Redesigning a minibinder for a GGDEF domain-containing protein

The target is a GGDEF domain-containing protein from Aquificaceae.

Target sequence: MAQIVKKEFLESLLTHEIKELSRIKAQLNLAEHVPAIDNVTVAVVPVRGKAVEEVTEPIKRVLRDSDVMFPGEGYLILLLPGTDEMGAIHILEGVSEFLGGEMKFSYVVYPQEGESAKELVDRLKEKAKAELGVTLS

Starting minibinder: MKITDEIVEIVYDKLLKKMKEEGIEVFDSDEVREVAIDFAMENNLSPDEFSEVLNRLEKLVRKRMQ

Predicted starting complex, target first:
């Protein structure tokens, strides 16, 4: 099951995951071939009509051990290492189903939507506000 | 809090203890990350202090697993 972490650690953890991918690629010396790009996804799921505390523990149990949850004010942020867009959608649809369905969500995918943790988090904030009406602090 | 070599050794020992208790024979990134997070939360580390612990723990693990 996923760890629950203070949201102030999000950028640090995302930075670490990006650095780990970069280190692995450098050690494998993949300059000539383009293997499947390892991805990290960060997502926002609004929690409307329920207390975040009520949904955190159940969702934690359906997430992978590698995943991290960051509870916010009326939302959850999910860090999904080793997860491309399609994988993220499957995980998020499962979370939506667990919560009763029809949940909207926003996400950003490394490296397609940013090369640094700061860039990705900034873009996620923009998407969350535009798509969900959620202000990330 | 200053992240000293002694602190990194303490966190490394917690990793080894966790692996022994769980019967895990091979380090992986998820276990290292989990132990570093647990330490950071337990000791109220700042994000910068957490990053330093995590990075130095990873380096120590890789050095000793050769």
């Amino acid at each position: 099951m996923a760890q629950i972490v203070k949201k102030e650690f999000l950028e640090s953890l995302l930075t670490h995951e990006i650095k780990e991918l970069s280190r692995i690629k450098a050690q494998l010396n993949l300059a000539e071939h383009v293997p499947a790009i390892d991805n990290v996804t960060v997502a926002v799921v609004p929690v409307r009509g329920k207390a975040v505390e009520e949904v955190t523990e159940p969702i934690k149990r359906v997430l992978r051990d590698s995943d991290v949850m960051f509870p916010g004010e009326g939302y959850l942020i999910l860090l999904l290492p080793g997860t491309d867009e399609m994988g993220a959608i499957h995980i998020l649809e499962g979370v939506s189903e667990f919560l009763g369905g029809e949940m909207k969500f926003s996400y950003v995918v490394y490296p397609q939507e940013g090369e640094s943790a700061k860039e990705l988090v900034d873009r996620l904030k923009e998407k969350a506000k535009a798509e969900l009406g959620v202000t990330l602090s | 809090m200053k992240i000293t070599d002694e602190i990194v050794e303490i966190v490394y020992d917690k990793l080894l203890k966790k692996m022994k208790e769980e019967g895990i024979e091979v380090f992986d990134s998820d276990e290292v990350r989990e132990v570093a997070i647990d330490f950071a939360m337990e000791n109220n580390l700042s994000p910068d202090e957490f990053s330093e612990v995590l990075n130095r723990l990873e380096k120590l693990v890789r050095k000793r697993m050769q």

All structures and binding outcomes here come from computation, and none has been measured.

The first step is Ile37Val, in the binder's second helix, where isoleucine rests against the target's Gln3, Val5 and Leu13. The prediction: a better binder. Valine keeps Gln3 and Val5 but loses Leu13. Nearby, the binder's Arg33 leaves the target's Glu17 and Ser66 for Gln3 and Val68, so the smaller side chain may let the helix settle more favorably. This design becomes the current lead.

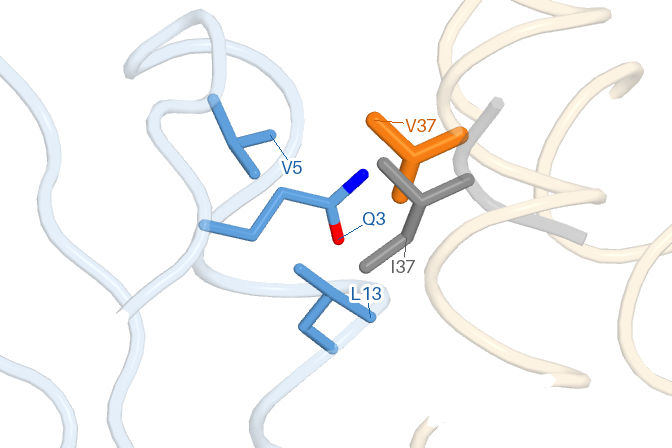
Ile37Val beside the target's Gln3, Val5 and Leu13, with the old side chain gray, the new one orange and target residues blue. Only one of the repeated predictions is pictured each time, with dashes for its possible hydrogen bonds; some don't hold up in repeat predictions, and the text doesn't count them.

Pro47Trp alters the start of the third helix, where proline touches the target's Glu8 and Phe9 and its backbone hydrogen-bonds to Ser12. With this substitution, predicted affinity drops sharply. No reliable bound arrangement emerges, so there are no new contacts to inspect. Tryptophan may be too bulky, or proline's rigidity may be missed.

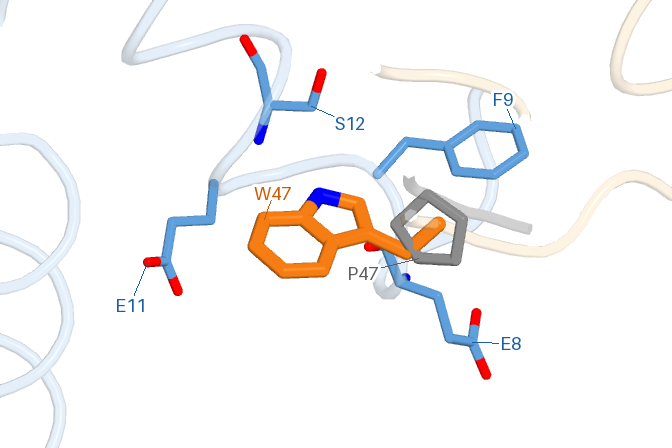
Pro47Trp with the target's Glu8, Phe9, Glu11 and Ser12.

Back on the second helix, Glu34Lys reverses the charge of a residue that contacts the target's Gln3 through both packing and a backbone hydrogen bond. If lysine is introduced, binding is expected to improve. Both contacts survive, and a salt bridge forms with the target's Asp65. Replacing a negative charge with a positive one near that aspartate probably explains the gain. Lys34 joins Val37 in the current lead.

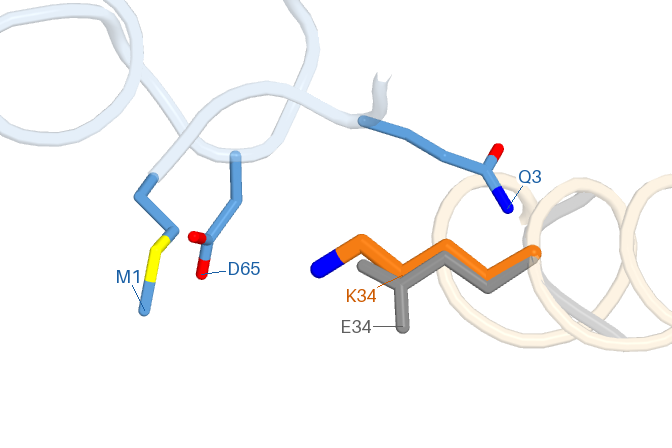
Glu34Lys with the target's Met1, Gln3 and Asp65.

Pro47Ile puts a branched hydrophobic residue in place of the proline beside the target's Glu8, Phe9 and Ser12. This variant's computed affinity is far lower than the current lead's. Again the complex cannot be placed with confidence. Two quite different replacements now suggest that proline's compact ring, which suits the first turn of a helix, matters in itself.

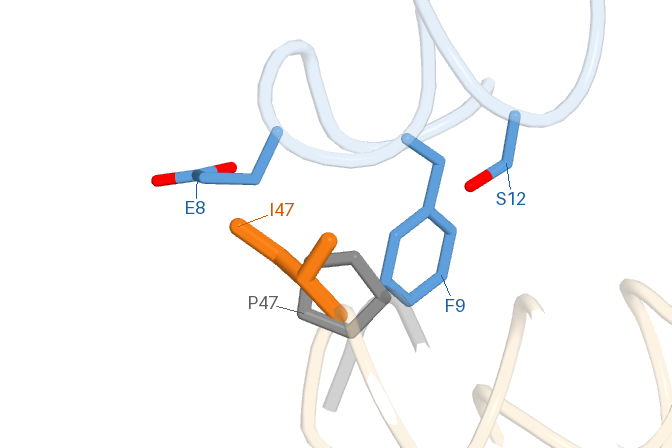
Pro47Ile with the target's Glu8, Phe9 and Ser12.

Lys34Ala trims the lysine that lies along the target's Gln3 and pairs with Asp65. In the model, it severely impairs binding. Alanine retains the backbone hydrogen bond to Gln3 but gives up both the packing and the salt bridge, so the side chain seems to supply much of this position's value.

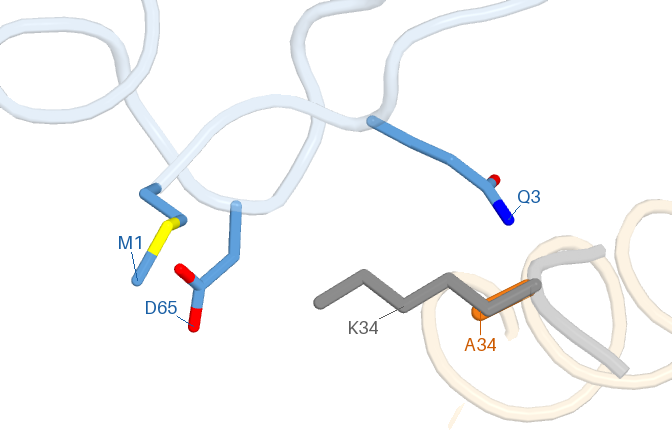
Lys34Ala with the target's Met1, Gln3 and Asp65.

Leu54Ala shortens a third-helix leucine that leans on the target's His16. Honestly, the prediction looks like a big step backward. Alanine only grazes His16, and the binder's Arg33 swaps its contacts with the target's Asp65 and Val68 for a salt bridge to Glu17. Leucine's bulk may both cover the histidine ring and keep the binder seated.

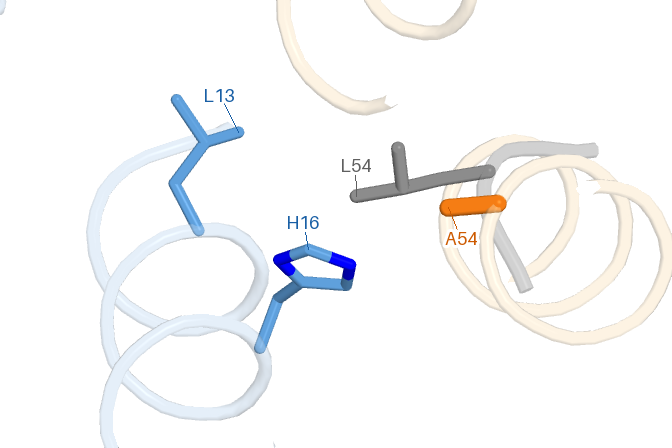
Leu54Ala with the target's Leu13 and His16.

Asp30Glu lengthens an acidic side chain on the second helix that touches the target's Ser66. The modeled result: a much worse binder. Glutamate still meets Ser66 but also reaches Asp65, bringing two negative charges together. Their repulsion likely outweighs the added contact.

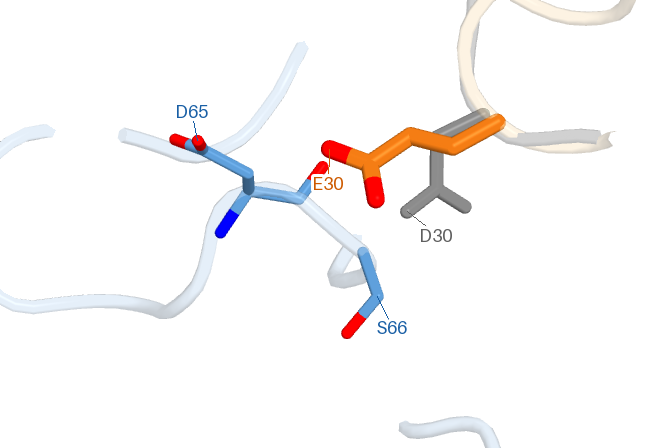
Asp30Glu with the target's Asp65 and Ser66.

Asp30Asn changes the same neighbor of the target's Ser66, keeping its size while removing its charge. In that event, predicted affinity stays about where it is. Asparagine touches both Asp65 and Ser66 without a charge clash. A negative charge seems unnecessary here, and tolerable on a short side chain. The current lead keeps Asp30.

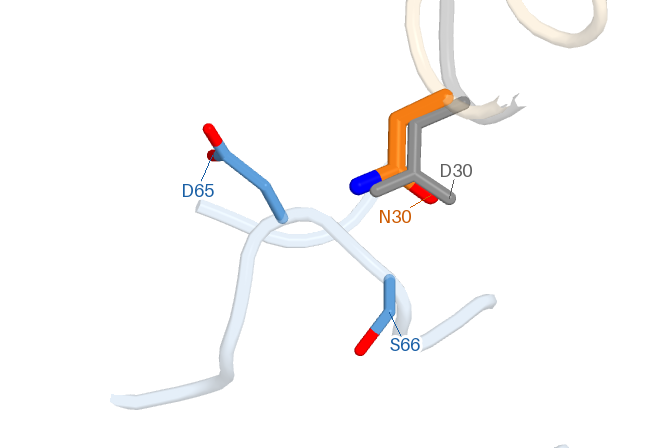
Asp30Asn with the target's Asp65 and Ser66.

Arg33Met replaces a second-helix arginine that lies against the target's Leu13 and Val68 and hydrogen-bonds to Gln3 and the backbone of Asp65. If methionine goes in, binding is expected to weaken greatly. Only the Leu13 contact remains, and the binder's Asp30 ends up near the like-charged Glu17 of the target. Methionine can mimic arginine's greasy stem, but apparently cannot make up for its charged, hydrogen-bonding tip.

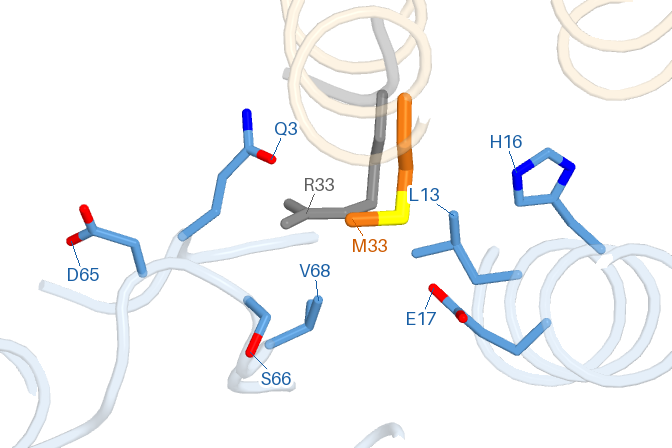
Arg33Met with target residues including Gln3, Leu13, Glu17, Asp65 and Val68.

Leu45Phe sits in the loop between the second and third helices, where leucine just brushes the target's Glu8 and Phe9. The variant's computed affinity is much the same as the current lead's. Phenylalanine hardly reaches Phe9 either, although the binder's Met41 picks up a contact with the target's Val5. The position is probably too peripheral to matter much, and Leu45 stays.

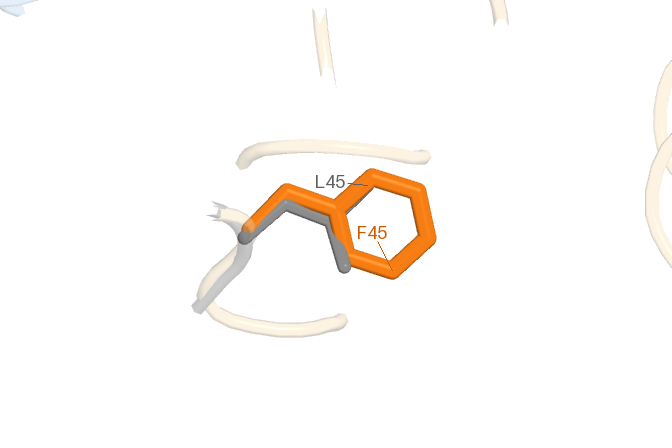
Leu45Phe, with no target residue near enough to be drawn.

Lys34Phe puts an aromatic ring where lysine contacts the target's Gln3 and Asp65. As modeled, it impairs binding. Phenylalanine preserves the packing and backbone hydrogen bond with Gln3, but cannot form the salt bridge. The loss is milder than with alanine, which suggests that bulk against Gln3 and a positive charge near Asp65 each contribute.

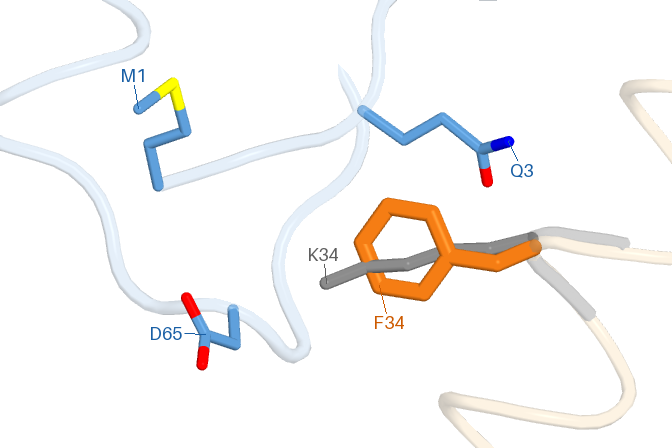
Lys34Phe with the target's Met1, Gln3 and Asp65.

Leu54Asp brings a negative charge to the leucine position facing the target's His16. This mutant looks like a major setback in the predictions. Aspartate touches His16 and even hydrogen-bonds to it, yet the binder's Arg33 again abandons the target's Asp65 and Val68 and pairs with Glu17. Together with the alanine result, this implies that a hydrogen bond is a poor trade for a sizable hydrophobic group here.

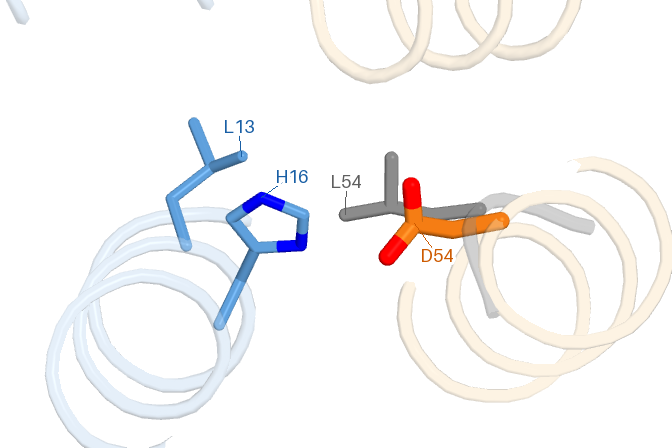
Leu54Asp with the target's Leu13 and His16.

Arg33Tyr exchanges the arginine linking the target's Gln3, Leu13, Asp65 and Val68 for a ring with a hydroxyl group. The forecast: a far worse binder. The model finds no dependable way to seat it, so contacts cannot show the cause. Tyrosine, like methionine, lacks arginine's charge and multiple hydrogen-bond donors, which may be what this site needs.

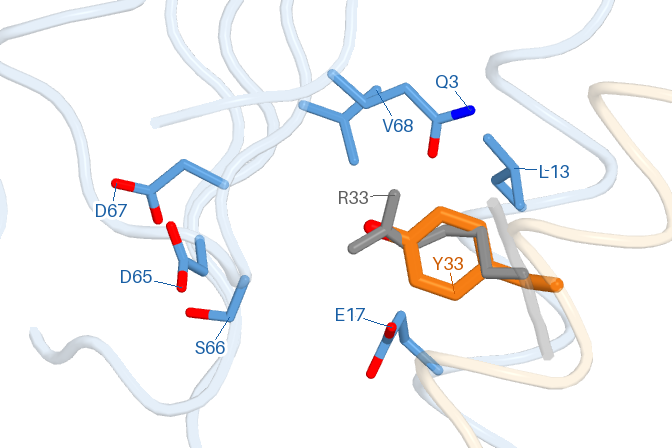
Arg33Tyr with target residues including Gln3, Leu13, Asp65 and Val68.

Arg62Gly removes a side chain late in the third helix that forms a salt bridge with the target's Glu20 and lies against the like-charged Arg23. With glycine there, predicted affinity decreases. The position no longer holds any lasting contact with the target. Arginine's attraction to Glu20 seems to outweigh any repulsion from Arg23, though glycine may also loosen the helix.

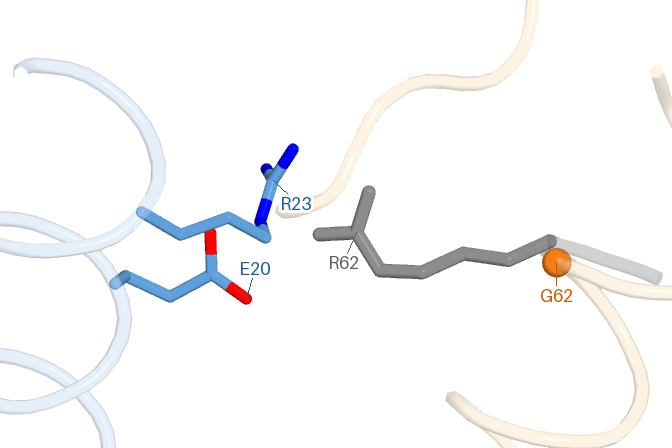
Arg62Gly with the target's Glu20 and Arg23.

Met41Ser places a small polar residue near the end of the second helix, where methionine touches the target's Lys6. If serine is introduced, binding is expected to stay about the same. It makes no persistent contact with the target, so the Lys6 interaction appears dispensable. With nothing gained, the current lead retains Met41.

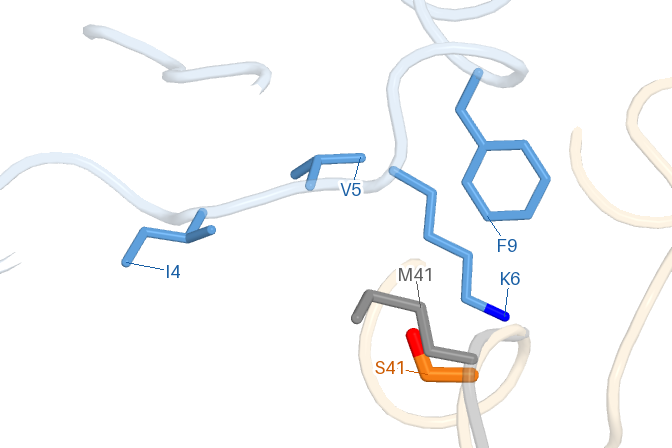
Met41Ser with the target's Ile4, Val5, Lys6 and Phe9.

Phe50Leu shrinks a third-helix side chain nestled against the target's Phe9, Ser12 and Leu13. The variant's computed affinity is higher than the current lead's. Leucine lets go of Ser12 but keeps the two hydrophobic partners. Elsewhere, the binder's Lys34 gains a hydrogen bond to the backbone of the target's Met1, and Asp30 touches Asp65, though Glu31 also comes near that like charge. The smaller residue may allow a closer overall fit. This substitution is kept.

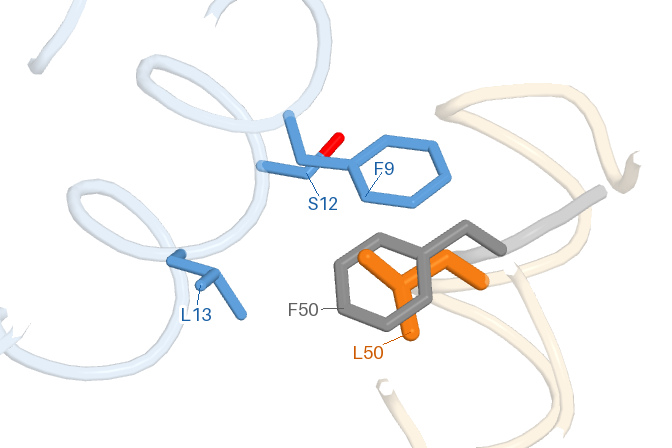
Phe50Leu with the target's Phe9, Ser12 and Leu13.

The best design overall combines Glu34Lys, Ile37Val and Phe50Leu. It is predicted to bind far better than the starting minibinder, with a confidently modeled interface.

Final sequence: MKITDEIVEIVYDKLLKKMKEEGIEVFDSDEVRKVAVDFAMENNLSPDELSEVLNRLEKLVRKRMQ

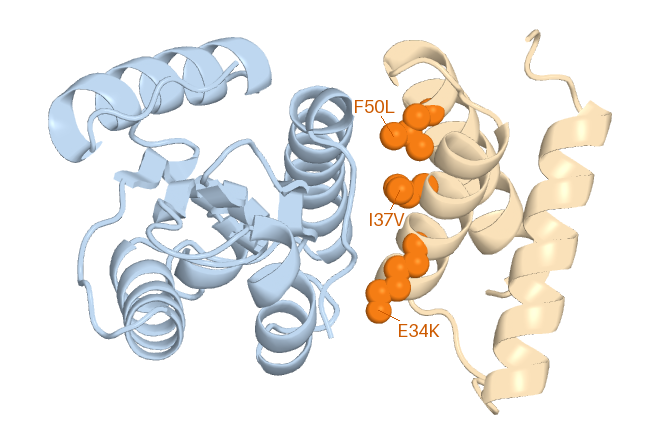
The final complex, with the target pale blue, the binder pale orange and the side chains that differ from the start shown as orange spheres.

Against this target, the predictions favor medium-sized hydrophobic side chains on the patch formed by its Val5, Phe9 and Leu13: valine over isoleucine at binder position 37, and leucine over phenylalanine at 50. They also favor proline at 47, beside the target's Phe9 and Ser12, and leucine at 54, against His16. Around that core, long positive side chains do best. The binder's Arg33 hydrogen-bonds to the target's Gln3 and Asp65 backbone, Lys34 pairs with Asp65, and Arg62 pairs with Glu20.

The binder's Asp38, Ser51 and Glu58 add modeled hydrogen bonds to the target's Gln3, Ser12 and His16, respectively, but their importance is untested. Binder positions 41 and 45 look forgiving, and 30 accepts aspartate or asparagine. The predictions argue against bulkier replacements for Pro47, small or acidic residues at 54, removing the positive side chains at 33, 34 or 62, and extending a negative charge from 30 toward the target's Asp65.